# Nanobody Variants Against a Phage Tail Assembly Protein

The target is a phage tail assembly protein, possibly one domain of it, and the binder is a nanobody; both chains are numbered sequentially.

Target sequence: MNAVIDPKEFDAAQAAAAKAAAAADPYTYTHKLQKPLDYEGKHYESLTFNWGKLTGNDSIAIEAELTALNQPVIIPSMSAGYLIRMACRACTEPIGVDVIGAMSIRDYNTIRTKARNFLLRSDL

Starting nanobody sequence: QVQLVESGGGLVQAGGSLRLSCAASGIDPRYSRMAWYRQDPGKQRALVARITSDGITEYDDSVKGRFTISRDNAKNTVHLQMNSLKPEDTAVYYCNAFDRMIGIDYWGQGTQVTVSS

Backbone model:
Amino acid sequence: MNAVIDPKEFDAAQAAAAKAAAAADPYTYTHKLQKPLDYEGKHYESLTFNWGKLTGNDSIAIEAELTALNQPVIIPSMSAGYLIRMACRACTEPIGVDVIGAMSIRDYNTIRTKARNFLLRSDL
Amino acid sequence: QVQLVESGGGLVQAGGSLRLSCAASGIDPRYSRMAWYRQDPGKQRALVARITSDGITEYDDSVKGRFTISRDNAKNTVHLQMNSLKPEDTAVYYCNAFDRMIGIDYWGQGTQVTVSS
Repeated sequence: MNAVIDPKEFDAAQAAAAKAAAAADPYTYTHKLQKPLDYEGKHYESLTFNWGKLTGNDSIAIEAELTALNQPVIIPSMSAGYLIRMACRACTEPIGVDVIGAMSIRDYNTIRTKARNFLLRSDL
Repeated sequence: QVQLVESGGGLVQAGGSLRLSCAASGIDPRYSRMAWYRQDPGKQRALVARITSDGITEYDDSVKGRFTISRDNAKNTVHLQMNSLKPEDTAVYYCNAFDRMIGIDYWGQGTQVTVSS
């Protein structure tokens, strides 16, 4: 007769599998704000970025926007203006550069870095 | 091309009402903050009222309780209901849209509101 699996070991294995599945989704990033933000009467504690919904049309639009601002993009992965607009377009909430700019600098830099890392991932 | 077309201004007696309207095109209402500003001769434009895409409003203290900003995202319009008008409300009123995806403001041509005593 096989040993009955300990319920705690089963639950832990299920949690580990769920964590591994979440870690394997390179197209989604949920950022918990280190410093929650109140902006224009709305409270932000976390933001979710779906990089997978972005297409080349988003990149073309971002570059056109920055060109119109006399800030043409030379290298997207090194342009804060590009990366922040990329993050705004990926966000599940309709935020813009004003919300990103109002965050703590640690939250700002983390989100900017995540956008850059997705843009540079060659293993996808 | 972003266009903001205002209407509804004019001459009204003190205590009266006007409703300003602004039709926006070329901007996504999901990512726009809409506002009304006023400009007095020789001064910079000053915020009167603003409304976010999800309906959060802010008013200048001088108009609270008298003016109401509203928007219809399906028609991409914003309105300013101006009640209990006073002569000091006389100004050119501008529709403003802030496109938070590109981070710039767009402006209408302005509409004159004149309140006679």

All structures and binding outcomes described here are computed, not measured.

## CDR3 beside Asp98

The first variant carries Phe98Asp in CDR3, with the starting design as the parent. Its predicted binding is greatly reduced, so the parent stays. In the parent, the binder's Phe98 packs against the target's Asp98. With Asp98 in the binder as well, the model finds no reliable placement, and the contacts that replace the old one cannot be read. The likely reason is charge: the swap trades an aromatic ring for a negative group facing another negative group.

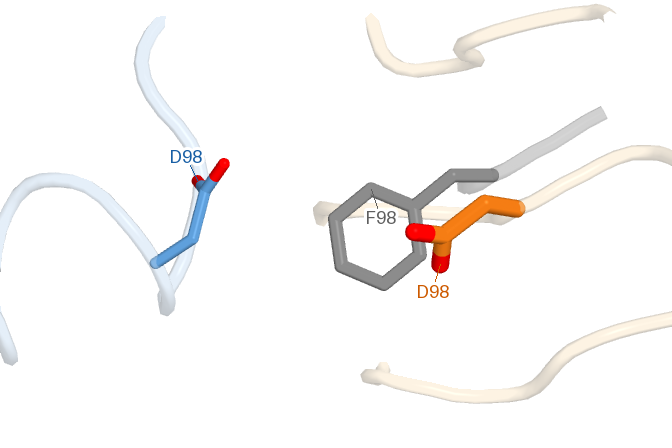
Close-up of Phe98Asp near the target's Asp98, with the old side chain in gray, the new one in orange and the target in blue. Here and below, any dashes link polar atoms that lie close in one sampled model; the text goes by what most predictions agree on, which may be fewer bonds.

## CDR1, CDR2 and CDR3 around Pro94, Glu40 and Glu65

The next variant combines Tyr31Ser + Arg50Asp + Ile102Met, one swap in each CDR. It ranks worse than the parent and is not carried forward. In the parent, Tyr31 packs against the target's Pro94, Arg50 packs on Glu40 and forms a salt bridge with it, and Ile102 packs on Glu65 while its backbone hydrogen-bonds to Arg85. The variant's predicted pose is too uncertain to show which of these survive. Asp50 probably hurts, since it would set a negative charge near Glu40, but the three swaps cannot be separated.

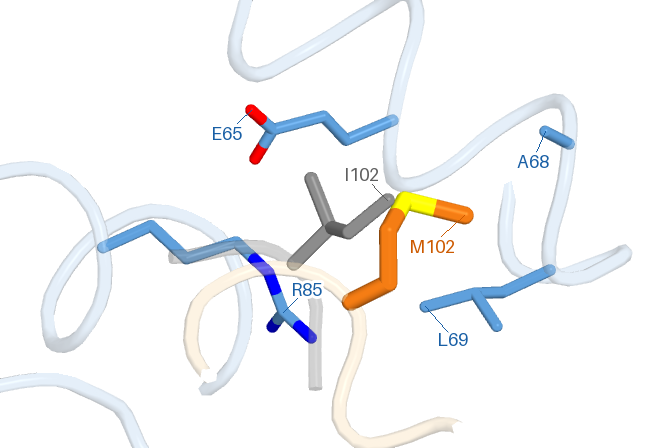
Close-up of Ile102Met, with the target's Glu65, Ala68, Leu69 and Arg85.

Arg30Lys + Tyr31His + Gly103Asp changes two neighbors in CDR1 and one residue in CDR3. This variant is a poorer predicted binder, and the parent is kept. Before the swaps, Arg30 only grazes the target's Pro94, Tyr31 packs on that same proline, and Gly103 lies at the margin of Val97. Afterward the binder is not placed with confidence. One plausible cost is Asp103, whose charge is a poor match for nonpolar Val97, though the shares of the three swaps remain unknown.

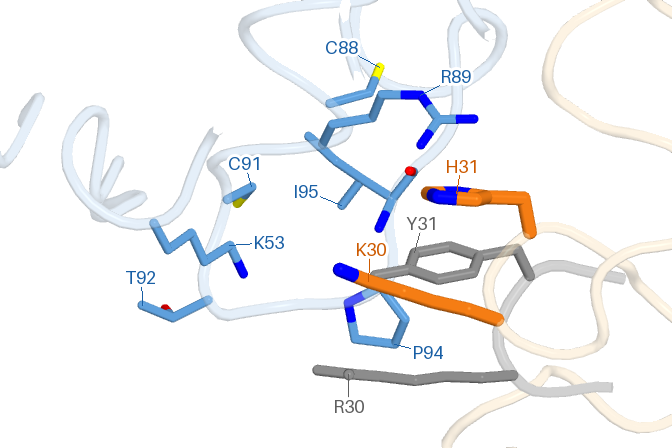
Close-up of Tyr31His and Arg30Lys, with target residues including Arg89, Pro94 and Ile95.

In Arg30Ser + Met101Glu + Ile102Thr, one swap falls in CDR1 and two fall side by side in CDR3. Predicted affinity decreases sharply, and the parent remains in place. Met101 packs on the target's Cys88 and Arg89 in the parent, next to Ile102 with its contacts to Glu65 and Arg85; Arg30 contributes only a light touch on Pro94. No dependable pose emerges for the variant. The exchange of nonpolar Met101 for a charged side chain against Cys88 may be a large part of the loss, but no single swap can be blamed.

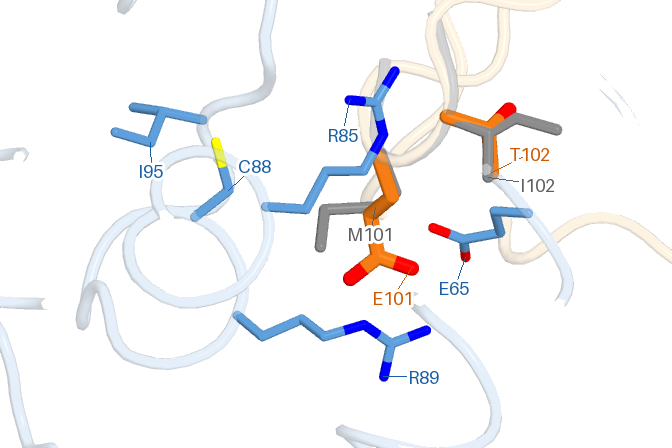
Close-up of Met101Glu and Ile102Thr laid onto the earlier design's pose, with the target's Glu65, Arg85, Cys88, Arg89 and Ile95.

## The CDR3 side chains and Arg33

Phe98Lys + Met101Trp alters two CDR3 contacts together. The variant ranks far worse, leaving the parent unchanged. Phe98 had packed on the target's Asp98, and Met101 on Cys88 and Arg89; neither replacement receives a trustworthy position. Lys98 would at least bring a charge opposite to that of Asp98, so the bulk of Trp101 is perhaps the likelier problem. The pair leaves that unresolved.

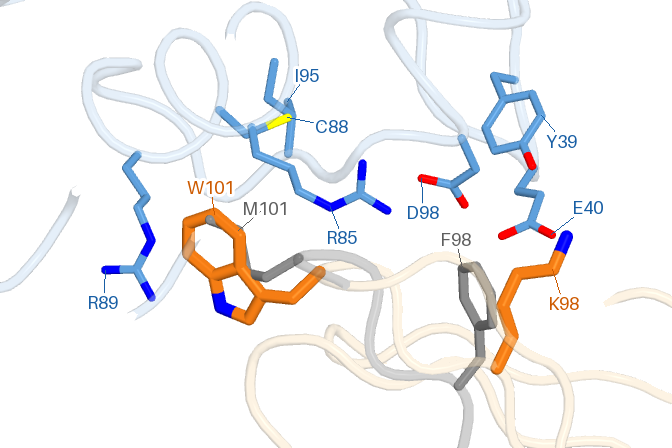
Close-up of Met101Trp and Phe98Lys, with target residues including Cys88, Arg89 and Asp98.

Arg33Pro + Phe98Leu joins a CDR1 swap to one in CDR3. Predicted binding is much reduced, and neither swap is retained. In the parent, Arg33 packs on the target's Glu40 and forms salt bridges with both Glu40 and Asp98, while Phe98 packs on Asp98. The model cannot settle the variant on the target. Pro33 has no charge with which to answer the two acids, a probable cost, although Leu98 also gives up an aromatic ring.

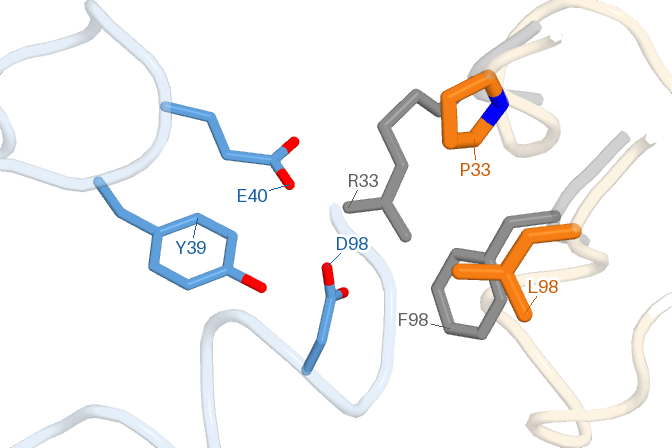
Close-up of Arg33Pro and Phe98Leu, with the target's Tyr39, Glu40 and Asp98.

## CDR2 at Gly41 and Lys42

Ile56Val is a single swap in CDR2. Predicted binding is about unchanged, and the parent keeps its Ile. Ile56 packs on the target's Gly41 and Lys42; Val56 keeps the contact with Gly41 only. Elsewhere, Asp54 gains packing on Pro94 and Met101 on Arg85, while Tyr31 loses its packing on Pro94, the backbone of Ile102 loses its hydrogen bond to Arg85, and Arg30 comes close to the like-charged Arg89. Val is slightly smaller than Ile but equally nonpolar, which may be why so little changes overall.

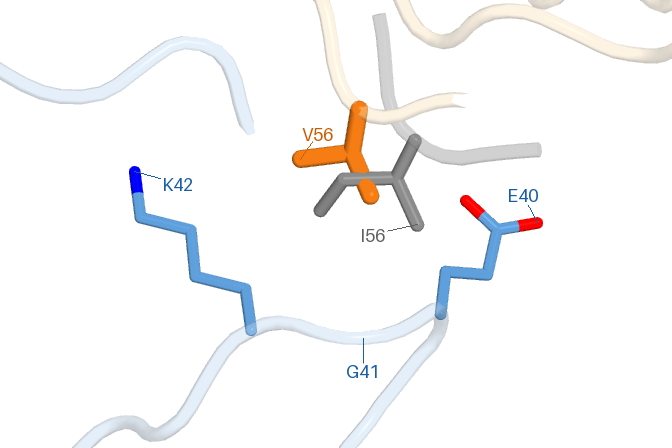
Close-up of Ile56Val, with the target's Glu40, Gly41 and Lys42.

## CDR1 between Pro94 and the acidic pair

Tyr31Lys + Arg33Trp replaces two CDR1 side chains. The result is a far poorer predicted binder, so the parent stands. Tyr31 had packed on the target's Pro94, and Arg33 had paired with Glu40 and Asp98. The variant has no pose firm enough to reveal new contacts. Trp33 is large but neutral, so the loss of positive charge between two acids probably matters; the part played by Lys31 is not isolated.

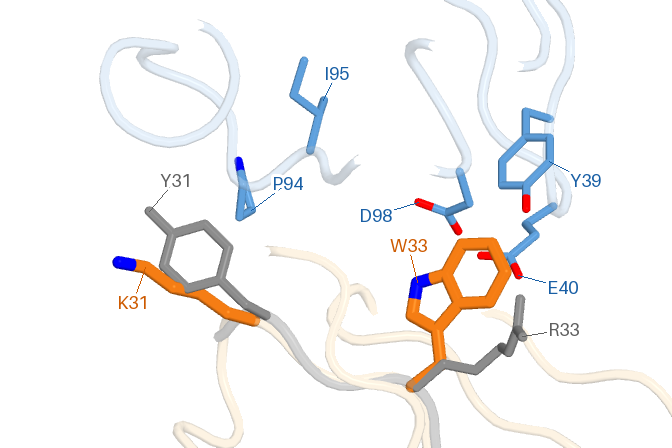
Close-up of Arg33Trp and Tyr31Lys laid onto the earlier design's pose, with the target's Tyr39, Glu40, Pro94, Ile95 and Asp98.

## CDR1 and CDR3 along Glu65, Arg85 and Val97

Tyr31Thr + Ile102Ala shortens one side chain in CDR1 and one in CDR3. This variant ranks better and becomes the new parent, carrying both swaps. Thr31 merely brushes the target's Pro94, where Tyr31 had packed. Ala102 still packs on Glu65, and its backbone still hydrogen-bonds to Arg85. Ile104 now reaches Glu65, but Arg33 loses its packing on Glu40, and Arg100 loses both its salt bridge with Glu40 and its packing on Gly96. On balance these contacts do not explain the gain, and the two swaps cannot be credited separately.

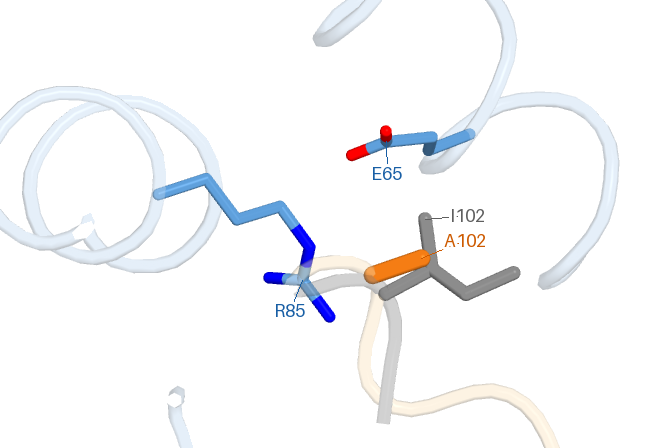
Close-up of Ile102Ala, with the target's Glu65 and Arg85.

Glu58Lys + Ala102Ile + Gly103Leu brings one swap in CDR2 and two in CDR3. Predicted affinity increases again, and all three swaps pass into the new parent. Ile102, the starting residue at its position, packs on the target's Glu65 and Leu69, though the backbone hydrogen bond to Arg85 is gone. Leu103 packs on Val97 and Asp98, where Gly103 had only marginal contacts. Position 58 has no steady target contact with either residue. Among the wider shifts, Arg100 regains its salt bridge with Glu40, while Arg33 loses the one with Asp98. The added nonpolar surface against Leu69 and Val97 plausibly helps, but the contribution of each swap is unknown.

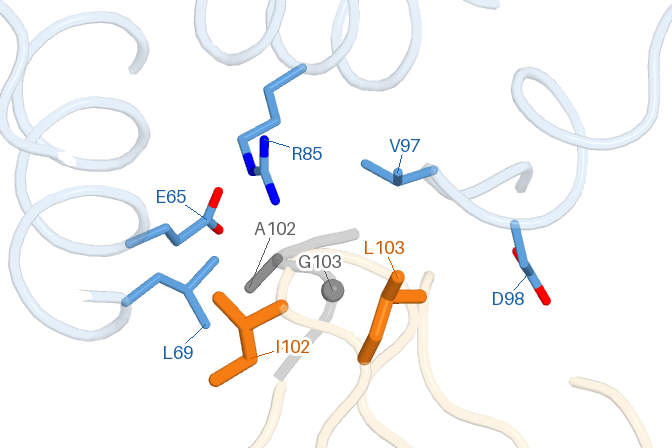
Close-up of Ala102Ile and Gly103Leu, with the target's Glu65, Leu69, Arg85, Val97 and Asp98.

## CDR2 beside Glu40

Arg50Tyr stands alone in CDR2. The variant ranks about level with the parent, which is retained. In this parent Arg50 no longer forms its salt bridge and only skims the target's Glu40; Tyr50 does the same. Ile56 loses its packing on Gly41. With so slight a contact at position 50, there is probably little for the swap to disturb.

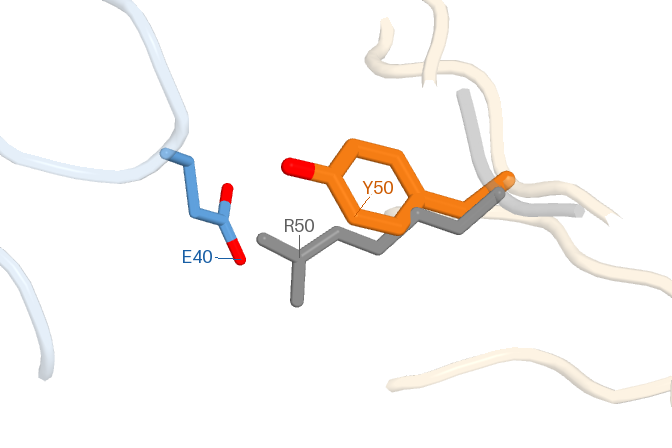
Close-up of Arg50Tyr, with the target's Glu40.

## The center of CDR3 and its CDR1 neighbor

Arg30Phe + Met101Tyr puts an aromatic ring at each of two positions, one in CDR1 and one in CDR3. Predicted binding falls steeply, and the parent is not replaced. Its Met101 packs on the target's Glu65, Arg85 and Cys88, with a backbone hydrogen bond to Arg85, whereas Arg30 has only light contact with Cys88 and Pro94. The variant's placement is unreliable. Tyr is bulkier and stiffer than Met, so crowding at position 101 is a reasonable suspicion, but Phe30 could also contribute.

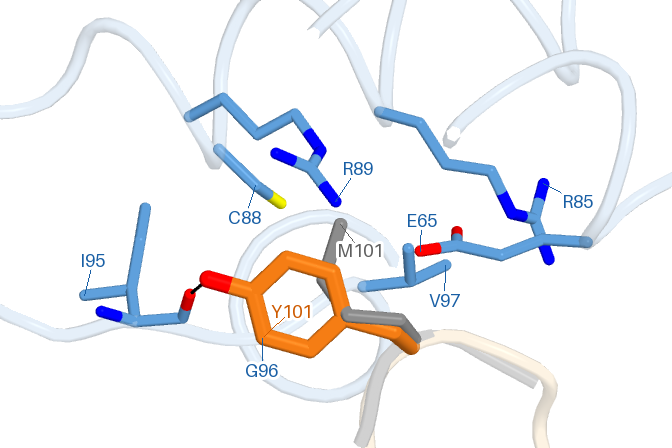
Close-up of Met101Tyr, with target residues including Glu65, Arg85 and Cys88.

Arg100Ile + Ile102Pro changes two CDR3 residues on either side of Met101. It is a much poorer predicted binder than the parent, which remains. Arg100 forms salt bridges with the target's Glu40 and Asp98, packs on Gly96 and Asp98, and shares a backbone-to-backbone hydrogen bond with Val97; Ile102 packs on Glu65 and Leu69. None of this can be traced in the variant, which lacks a convincing pose. Ile100 cannot pair with the acids, a likely cost, while the effect of Pro102 is not separable.

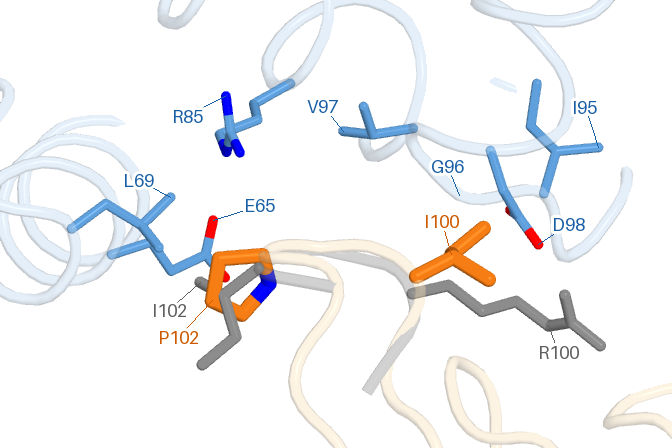
Close-up of Arg100Ile and Ile102Pro laid onto the earlier design's pose, with target residues including Glu65, Leu69, Val97 and Asp98.

## CDR1 and CDR2 over Pro94, Ile95 and Arg89

Thr31Asn + Ser53Ala makes one small swap in CDR1 and another in CDR2. Predicted binding holds about steady, and the parent is kept. Thr31 touches the target's Ile95 lightly; Asn31 instead touches Glu65, just as lightly. Ala53 packs on Pro94, which Ser53 only grazed, but Ile56 loses its packing on Gly41. The modest gain and loss may roughly cancel.

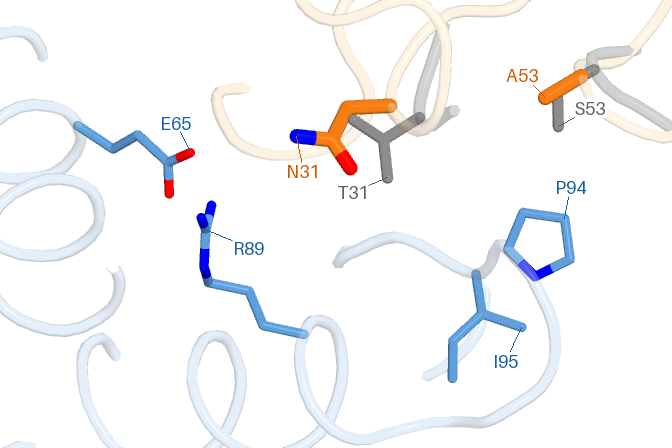
Close-up of Ser53Ala and Thr31Asn, with the target's Glu65, Arg89, Pro94 and Ile95.

Thr31Tyr is a lone swap in CDR1 that brings back the starting residue. The variant ranks better and becomes the parent, now with Tyr31. Where Thr31 had only a faint contact with the target's Ile95, Tyr31 packs on both Ile95 and Arg89. Because nothing else is swapped, the predicted gain belongs to this position. A broad aromatic side chain probably covers the nonpolar isoleucine and the neighboring arginine better than a small one can.

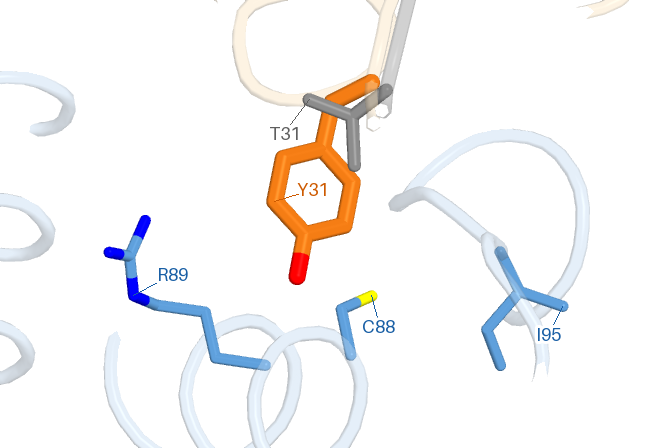
Close-up of Thr31Tyr, with the target's Cys88, Arg89 and Ile95.

Arg30Met + Tyr31Glu + Arg50Ser spans CDR1 and CDR2. Its predicted binding is far worse, and the parent stays as it was. There, the Arg30 side chain hydrogen-bonds to the backbone of the target's Cys91 and packs on Pro94; Met30 keeps no steady contact. Glu31 gains a salt bridge with Arg89 but sits near the like-charged Glu65, and it loses Tyr31's packing. Ser50 gives up a contact that was already faint. Thr52 gains packing on Glu40, and Met101 exchanges packing on Glu65 for packing on Gly96. Lost CDR1 contacts and repulsion from Glu65 together offer a plausible reason, without showing which swap costs most.

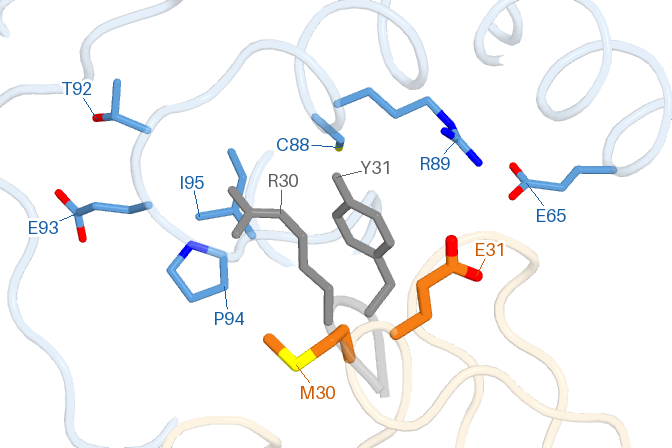
Close-up of Tyr31Glu and Arg30Met, with target residues including Glu65, Arg89, Pro94 and Ile95.

## The assembled interface

The best design overall is therefore the parent with Tyr31 restored. It ranks far better than the starting design, and its interface is predicted with confidence. Since positions 31 and 102 have returned to their starting residues, only Glu58Lys and Gly103Leu separate the two sequences.

Final nanobody sequence: QVQLVESGGGLVQAGGSLRLSCAASGIDPRYSRMAWYRQDPGKQRALVARITSDGITKYDDSVKGRFTISRDNAKNTVHLQMNSLKPEDTAVYYCNAFDRMILIDYWGQGTQVTVSS

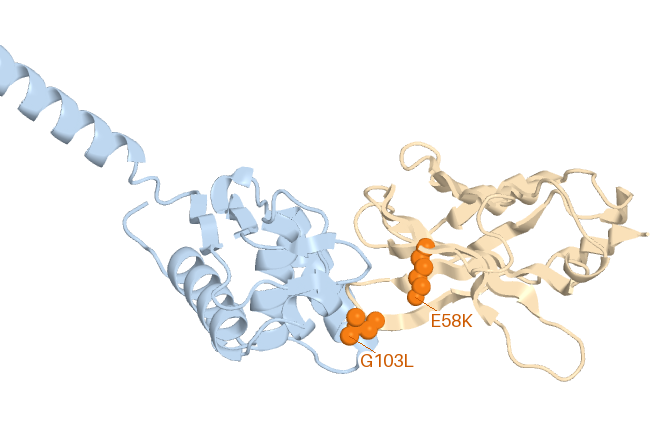
The whole final complex, with the target in pale blue, the binder in pale orange and the side chains that differ from the start as orange spheres.

## What this target wants from a binder

The predictions favor positive charge facing the target's acidic pair, Glu40 and Asp98. Arg33 and Arg100 fill that role, and every variant that replaces either one ranks far worse, though always with a second swap present. Asp54 answers Lys42 with the opposite charge; it was never varied. Phe98 suits the edge of Asp98, and the clearest warning is against an acid there, since Phe98Asp fails alone in the predictions.

The middle of CDR3 favors nonpolar side chains of the right size. Met101 is best left alone: Glu, Trp and Tyr all appear in much worse-ranked variants, each with partners. Ile102 and Leu103 cover Leu69 and Val97 in the best design. Ala102 is also compatible with a good ranking, while Asp103 occurs only in a poorer one.

In CDR1, Tyr31 outranks Thr31 in a direct comparison, although an earlier variant with Thr31 and Ala102 also improved on its parent. Arg30 appears worth keeping for Cys91 and Pro94, but its replacements were never isolated. CDR2 is more forgiving: Val56 and Tyr50 each leave the ranking about level, as does Ala53 alongside Asn31. An acid at position 50, near Glu40, still looks unwise. Lys58 belongs to the best design, but its contacts give no reason to credit it.